Student: The target is the C-terminal region of TonB from Sphingomonadaceae: MSFLGFAIATSLQAATPAAAAMPPMPEDLNEIPIAEFRNKPTYAYRESLKAKKLTKGCEPTRKVNDGEYYFVSVVMLTDGAGGLKRVTPVSIDCPPLEEYVARYFARTGKDNMQPTADGKPAWRRTMLKFYW

The starting nanobody, numbered sequentially along its chain, is: QVKLQESGGGLVQPGESLTLSCAVSVRTFSTLDLGWYRQAPGKQREMVASITDKGGTDYLDSVKGRFTVSRDNTKNTVKLQMNSLKPEDTAIYYCNAKSFDRSLYQKYWGQGTQVTVSS

The predicted pose of the binder on its target:
Amino acid sequence: MSFLGFAIATSLQAATPAAAAMPPMPEDLNEIPIAEFRNKPTYAYRESLKAKKLTKGCEPTRKVNDGEYYFVSVVMLTDGAGGLKRVTPVSIDCPPLEEYVARYFARTGKDNMQPTADGKPAWRRTMLKFYW
Amino acid sequence: QVKLQESGGGLVQPGESLTLSCAVSVRTFSTLDLGWYRQAPGKQREMVASITDKGGTDYLDSVKGRFTVSRDNTKNTVKLQMNSLKPEDTAIYYCNAKSFDRSLYQKYWGQGTQVTVSS
């Protein structure tokens, strides 16, 4: 006797996970864990040349001899399953460079985040350093 | 987070002195680099004085010998002693803190305090 159950498809009507969990950004950014990537982003020389042009009028993080350092941090919201929902730069009063670095990690972090242990969204942080 | 509050601005005559003070609310004050910046109407903000976590100082050329930056790691304050004030020193003065901890670099600004040197 075959049973034609109306197994109404509770498996087919699973709630959308994105609506359930958007943690707020911590006020103390030092509490945010460092981002881990499935494939570590490789920073190329051509990216460095683009970024250098964006520092016009900006104060460097540090001057060493004839060179200048710029440290740009971002915070990233992972979806917990390897996806990326948001990248927000930490201000260094150099918006063009901040936006460039945020876009860089938005691209290189897409589908490239390590999953969280509980599968839930979480904030992560990372940084690029430039020296010219 | 780091919060900064300046005090000590005001109106003075040329040649007089002022001391600016900045209270910094943070657990890790001794690891901050601290500084004073100023902005006059119609001009870009400029660094006036800086002091590192190890006590190294740097000054804007036009204030060298007249201004002294100092820090008190027990009271979490940074001060700017301004001597021999000139009308050209008239500006809003901002306290600044720079934090680098575990690959996180952040900059923080106070609200500013007005210094006016009358002519």

Tutor: Every structure and effect we discuss comes from a model's prediction of the interface, and none is measured.

Student: What does S103N do? Ser103, in the binder's CDR3 loop, only grazes the target's Ser73, Arg125 and Met127.

Tutor: Predicted binding is essentially unchanged. Asn103 makes a backbone hydrogen bond with target Arg125 and rests against Met127, but these bring no evident benefit. The starting design remains the current lead.

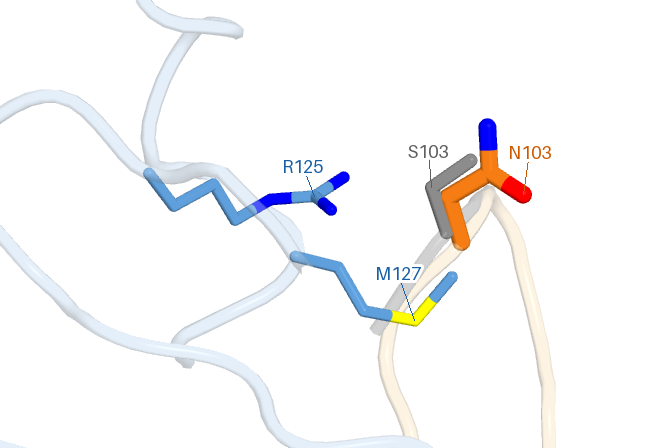
S103N is shown near Arg125 and Met127, with the old side chain gray, the new one orange and target residues blue. In every panel, a dashed line is a polar contact in that particular model; some don't hold up in repeat predictions, and the text doesn't count them.

Student: What about L104D with Y105R? In CDR3, Leu104 lies against the target's Leu29, Asn30 and Arg125. Tyr105 contacts target Thr61, Phe71 and Ile92, and has a backbone hydrogen bond with Ser73.

Tutor: The predicted loss is large, and the binder cannot be placed reliably. Putting charges against partly hydrophobic surfaces is probably costly, though either mutation could be responsible.

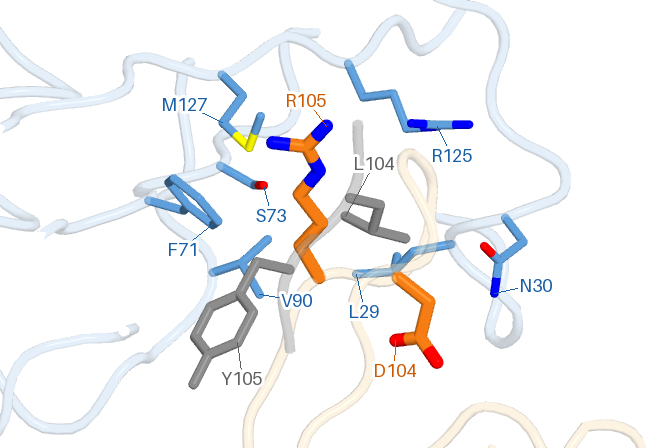
L104D and Y105R are overlaid on the earlier pose, near target Leu29, Asn30, Phe71 and Ser73.

Student: And D101K with Q106R, also in CDR3? Asp101 brushes the target's Asn30 and Arg125, while Gln106 leans on its Leu29.

Tutor: This mutant is expected to be a weaker binder. Lys101 only skims target Arg125, and Arg106 hardly reaches Leu29 and Val90. The binder's Lys98 and Ser103 gain hydrogen bonds, but its Lys107 loses a salt bridge to target Glu59 and contact with Ile92. The added positive charge may unsettle the loop.

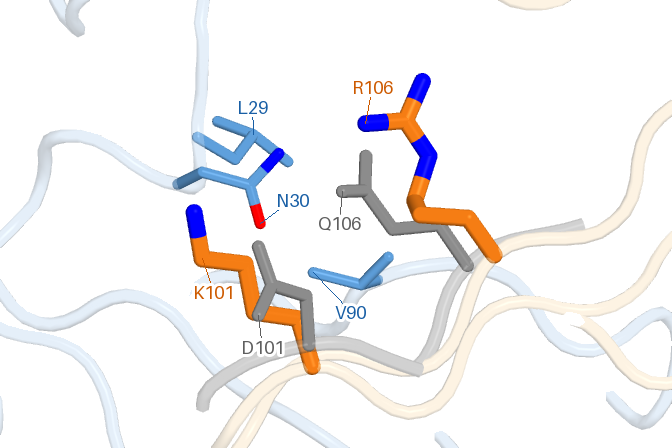
D101K and Q106R appear with target Leu29, Asn30 and Val90.

Student: Suppose Y105Q alone replaces the ring that sits against the target's Thr61, Phe71 and Ile92?

Tutor: That gives a large predicted loss, with no dependable binding arrangement. Glutamine can form hydrogen bonds but lacks a broad aromatic face, which this patch seems to need.

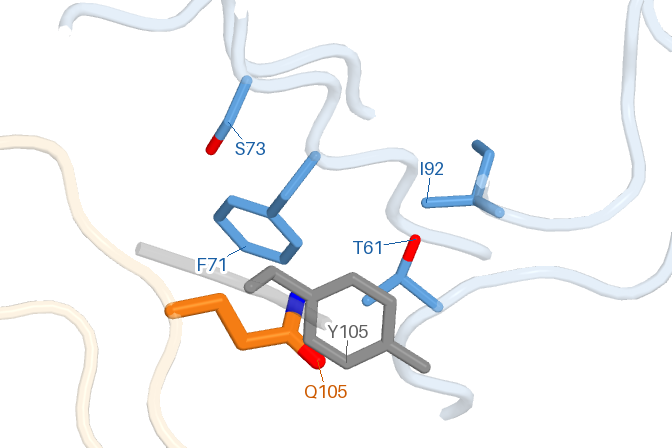
Y105Q is shown beside target Thr61, Phe71, Ser73 and Ile92.

Student: How does S103Y fare, at the serine that grazes target Ser73, Arg125 and Met127?

Tutor: It brings a predicted gain and becomes the current lead. Tyr103 settles against the target's Ile34, Thr126 and Met127, and the binder's Arg102 now meets Ile34 too. The larger side chain probably covers nonpolar surface that serine and asparagine leave exposed.

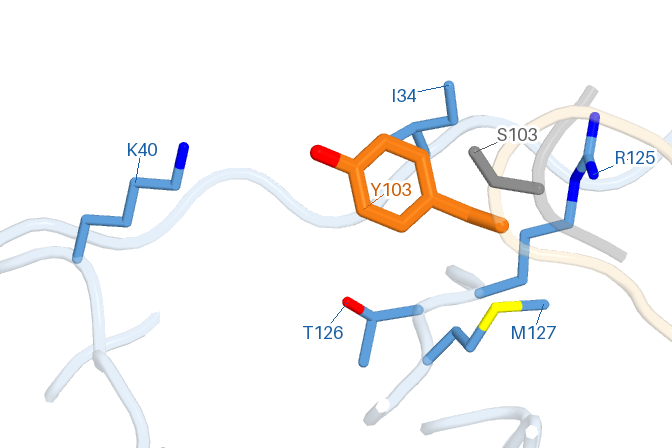
S103Y appears with target Ile34, Arg125, Thr126 and Met127.

Student: What happens with F100M? In the current lead, this CDR3 phenylalanine touches the target's Thr61, Arg62 and Phe71.

Tutor: The mutant is expected to be a stronger binder, so Met100 is carried forward with Tyr103. Of those partners it keeps only Phe71, so the contacts do not explain the gain. A flexible chain may fit here more easily than a rigid ring.

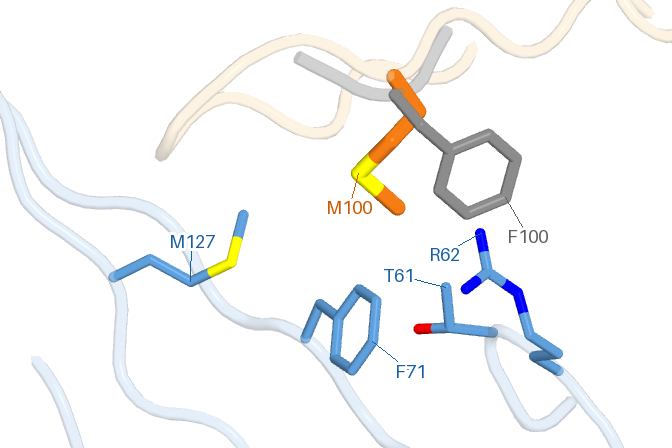
F100M is shown among target Thr61, Arg62, Phe71 and Met127.

Student: What of K98R with Y105G? Lys98, at the base of CDR3, has only slight contact with target Glu59. Tyr105 now rests on target Thr61 and Ile92, keeping its backbone bond with Ser73.

Tutor: A large loss is predicted, and the model finds no trustworthy placement. Glycine removes the ring and loosens the backbone, which could be enough, but the effect of Arg98 cannot be separated out.

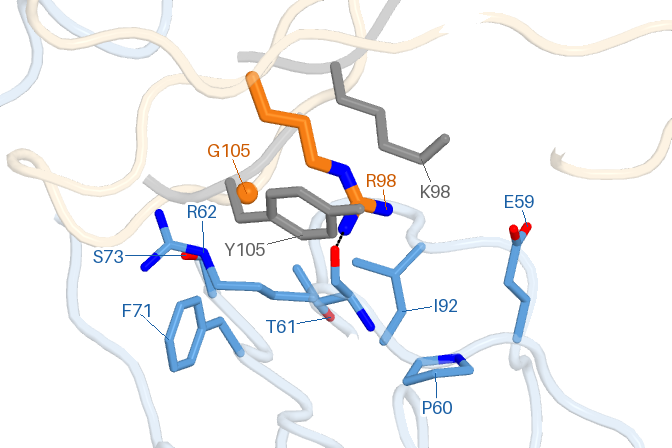
K98R and Y105G appear with target Glu59, Thr61, Phe71 and Ile92.

Student: And K98V by itself, at that lysine on the fringe of target Glu59?

Tutor: It is expected to be a much weaker binder. Val98 has no consistent target contact, and although the binder's Met100 reaches target Met127, its Lys107 loses the salt bridge to Glu59. Lys98 may support the loop's shape or supply useful charge near that acid. A residue can matter despite little direct contact.

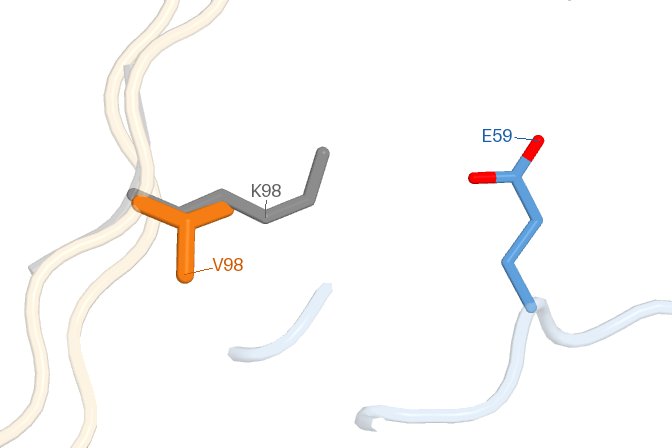
K98V is shown near target Glu59.

Student: How about M100Y with K107R? Met100 touches target Phe71. Lys107, in CDR3, forms salt bridges with target Glu59 and Asp93, lies against Ile92 and hydrogen bonds to its backbone.

Tutor: Together they give a predicted loss. Tyr100 keeps Phe71, adds target Met127 and hydrogen bonds to Lys129. Arg107 holds on to Glu59 and Ile92 and adds a bond to the Glu59 backbone, but misses Asp93. Lysine may bridge the two acids better, though the ring at 100 could also be at fault.

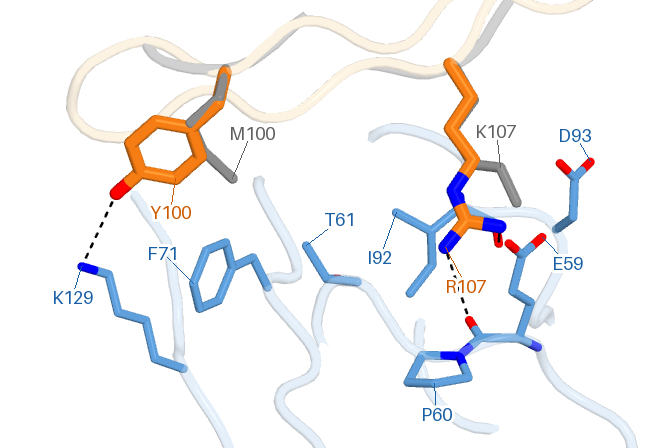
M100Y and K107R appear with target Glu59, Phe71, Ile92, Asp93 and Lys129.

Student: What if M100F comes with Y103E? Met100 is against target Phe71, and Tyr103 covers target Ile34, Thr126 and Met127, with a backbone bond to Ser73.

Tutor: The prediction stays about level, so the current lead stands. Phe100 again touches target Thr61, Arg62 and Phe71. Glu103 retains the three nonbonded contacts and hydrogen bonds to the Met127 backbone, while the binder's Asp101 gains a hydrogen bond to target Asn30 and a salt bridge with Arg125. These may offset the return of phenylalanine, and they suggest that 103 need not be aromatic.

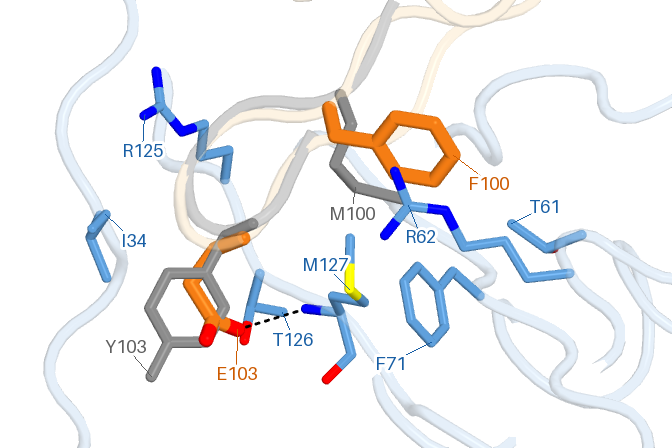
M100F and Y103E are shown with target Ile34, Arg62, Phe71, Thr126 and Met127.

Student: What does Y105S do, where tyrosine meets the target's Thr61, Ile92 and Ser73?

Tutor: The result is a large predicted loss. Ser105 keeps the backbone bond with Ser73 and touches target Phe71, but leaves Thr61 and Ile92. Despite some new contacts elsewhere, the binder's Lys107 loses both salt bridges and its Arg102 parts from target Ile34. The ring may help position the whole loop.

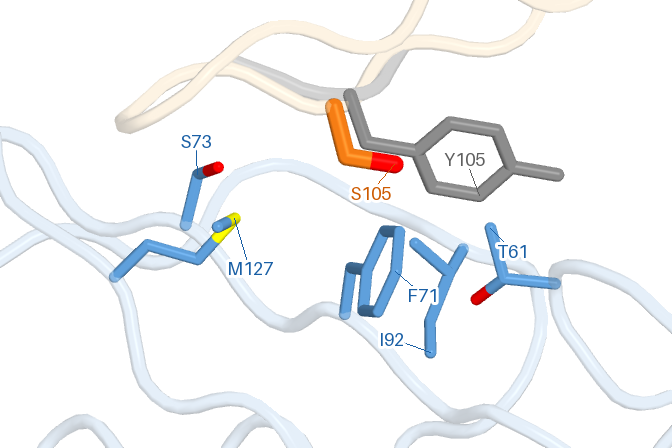
Y105S appears beside target Thr61, Phe71, Ser73 and Ile92.

Student: And M100E with D101S? Met100 contacts target Phe71, while Asp101 just brushes target Asn30.

Tutor: This pair yields a predicted gain, and both join Tyr103 in the current lead. Glu100 stays against Phe71 and forms a salt bridge with target Arg62. Ser101 hydrogen bonds to Asn30, although the binder's Leu104 loses touch with target Arg125. Both new polar interactions plausibly help, but neither mutation can take the credit alone.

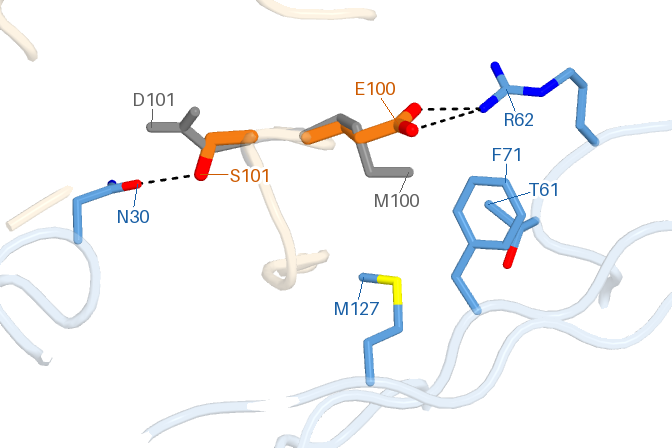
M100E and D101S are shown with target Asn30, Arg62 and Phe71.

Student: What about L104Y, at the leucine that now lies against the target's Leu29 and Asn30?

Tutor: Expect a much weaker binder from this prediction. Tyr104 keeps both partners and adds target Arg125, and the binder's Gln106 reaches target Val90, so the contacts offer no explanation. Perhaps the site suits leucine's compact, branched shape better than a long, flat ring.

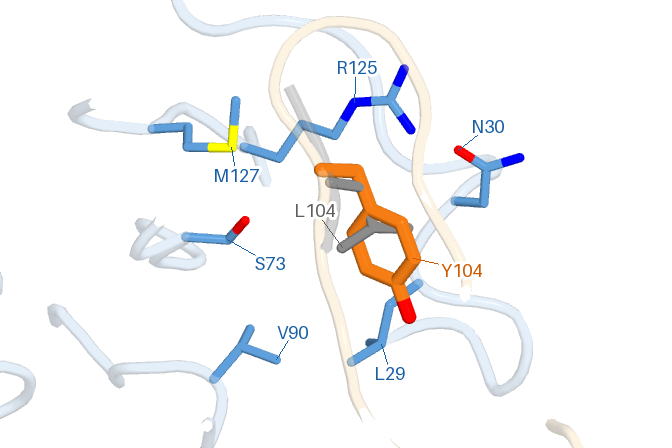
L104Y appears with target Leu29, Asn30, Val90 and Arg125.

Student: How does Y105M compare? In the current lead, Tyr105 touches target Thr61, Phe71 and Ile92, with the backbone bond to Ser73.

Tutor: The predicted loss is large. Met105 preserves all of those except Ile92. Being hydrophobic is apparently not enough here, and the ring's breadth and rigidity may be needed to span the patch.

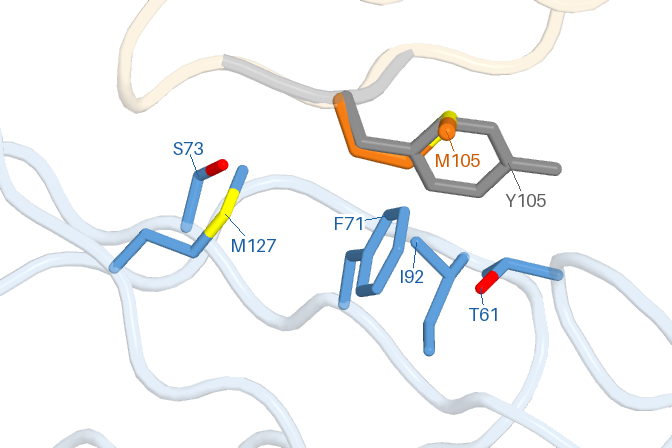
Y105M is shown among target Thr61, Phe71, Ser73 and Ile92.

Student: What comes of E100F with R102L? Glu100 pairs with target Arg62 and touches Phe71. Arg102, in CDR3, rests on target Ile34 and has a backbone hydrogen bond with Arg125.

Tutor: The mutant is expected to be a weaker binder. Leu102 keeps both of arginine's interactions. Phe100 contacts target Thr61, Arg62 and Phe71 but cannot form a salt bridge, and the binder's Lys107 loses its bond to the target's Ile92 backbone. Giving up the charge pair is a likely cause, though Leu102 may contribute.

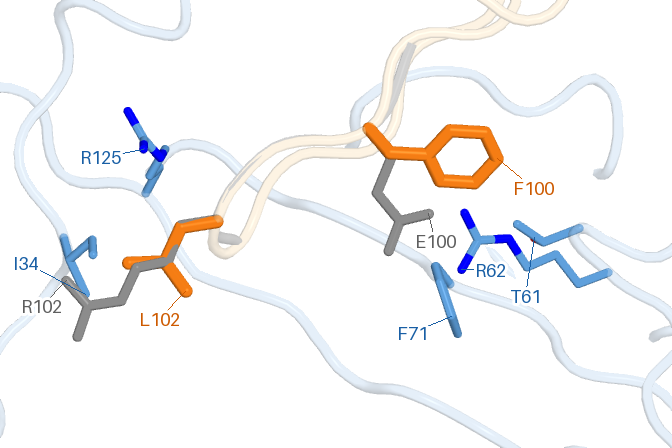
E100F and R102L appear with target Ile34, Arg62, Phe71 and Arg125.

Student: And L104Q, replacing the leucine beside target Leu29 and Asn30?

Tutor: It leads to a large predicted loss and leaves the binder's position uncertain. Glutamine is close to leucine in size but polar. Together with the tyrosine result, this suggests that the site needs both nonpolar character and a particular shape.

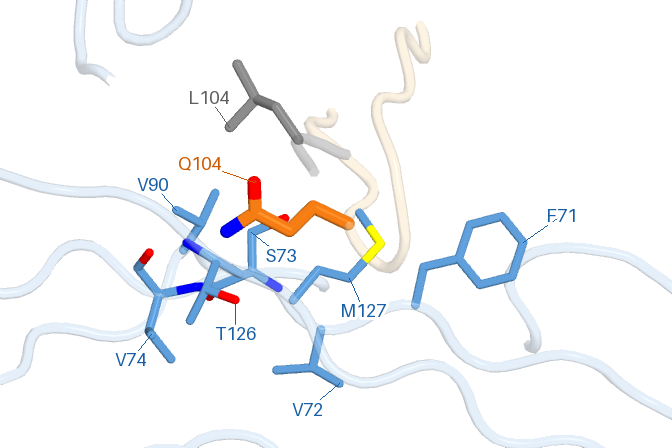
L104Q is overlaid on the earlier pose, with target Phe71, Ser73, Val90 and Met127.

Student: What does Y105A give, in place of the tyrosine spanning target Thr61, Phe71 and Ile92?

Tutor: It is expected to be a far weaker binder. Ala105 retains Phe71 and the backbone bond with target Ser73, but loses Thr61 and Ile92. The binder's Leu104 and Gln106 reach target Val90, while its Lys107 loses the salt bridge to Asp93. A methyl group probably leaves too much of the ring's space empty.

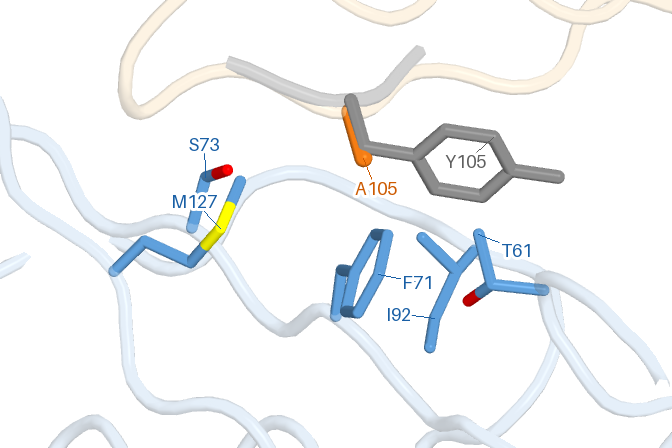
Y105A appears near target Thr61, Phe71, Ser73 and Ile92.

Student: What about S101Q with Y103L? Ser101 hydrogen bonds to target Asn30, and Tyr103 covers target Ile34, Thr126 and Met127.

Tutor: That is a predicted loss. Gln101 only grazes Asn30. Leu103 keeps Ile34 and Met127 and gains a backbone bond with target Arg125, but loses Thr126. The missing Asn30 bond, the reduced coverage or both could account for it.

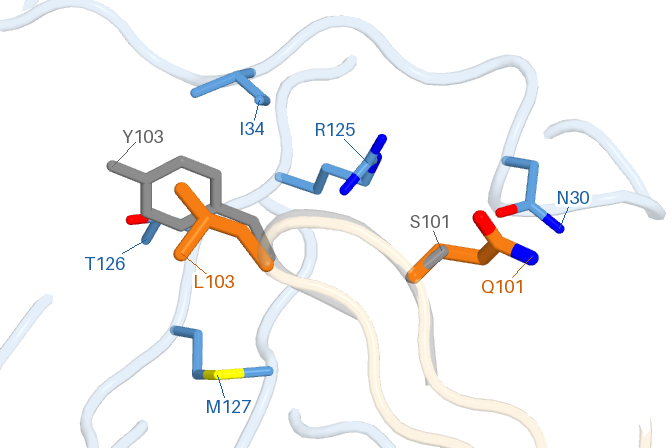
S101Q and Y103L are shown with target Asn30, Ile34, Thr126 and Met127.

Student: Which design comes out best overall?

Tutor: The current lead, carrying F100E, D101S and S103Y, shows a large predicted gain over the start and a confidently modelled interface. Its sequence is: QVKLQESGGGLVQPGESLTLSCAVSVRTFSTLDLGWYRQAPGKQREMVASITDKGGTDYLDSVKGRFTVSRDNTKNTVKLQMNSLKPEDTAIYYCNAKSESRYLYQKYWGQGTQVTVSS

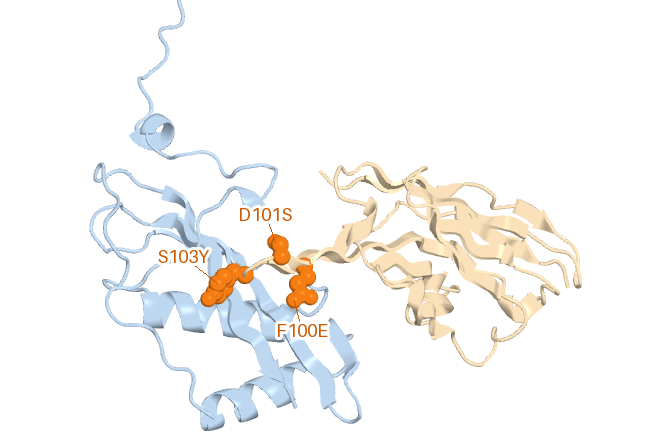
The final complex has the target in pale blue, the binder in pale orange and the side chains that differ from the start as orange spheres.

Student: So what does this target want from a binder?

Tutor: The predictions favor a CDR3 anchored by Tyr105 against the target's Thr61, Phe71 and Ile92, and by Leu104 against its Leu29 and Asn30. They favor keeping the binder's Lys98, along with Lys107 to bridge target Glu59 and Asp93. The framework's Tyr37 and Trp109 hydrogen bond to those same acids, though neither is varied here.

Around that core, the binder's 103 does well with a side chain long enough to reach target Ile34, Thr126 and Met127, such as tyrosine. Glutamate at 100 facing target Arg62 and serine at 101 facing target Asn30 are favored as a pair.

The predictions argue against replacing Tyr105, even with methionine, against polar or bulky residues at 104, and against valine at 98. More tentatively, they discourage a ring at 100 and added positive charge at 101 and 106. Extra contacts alone do not ensure stronger predicted binding.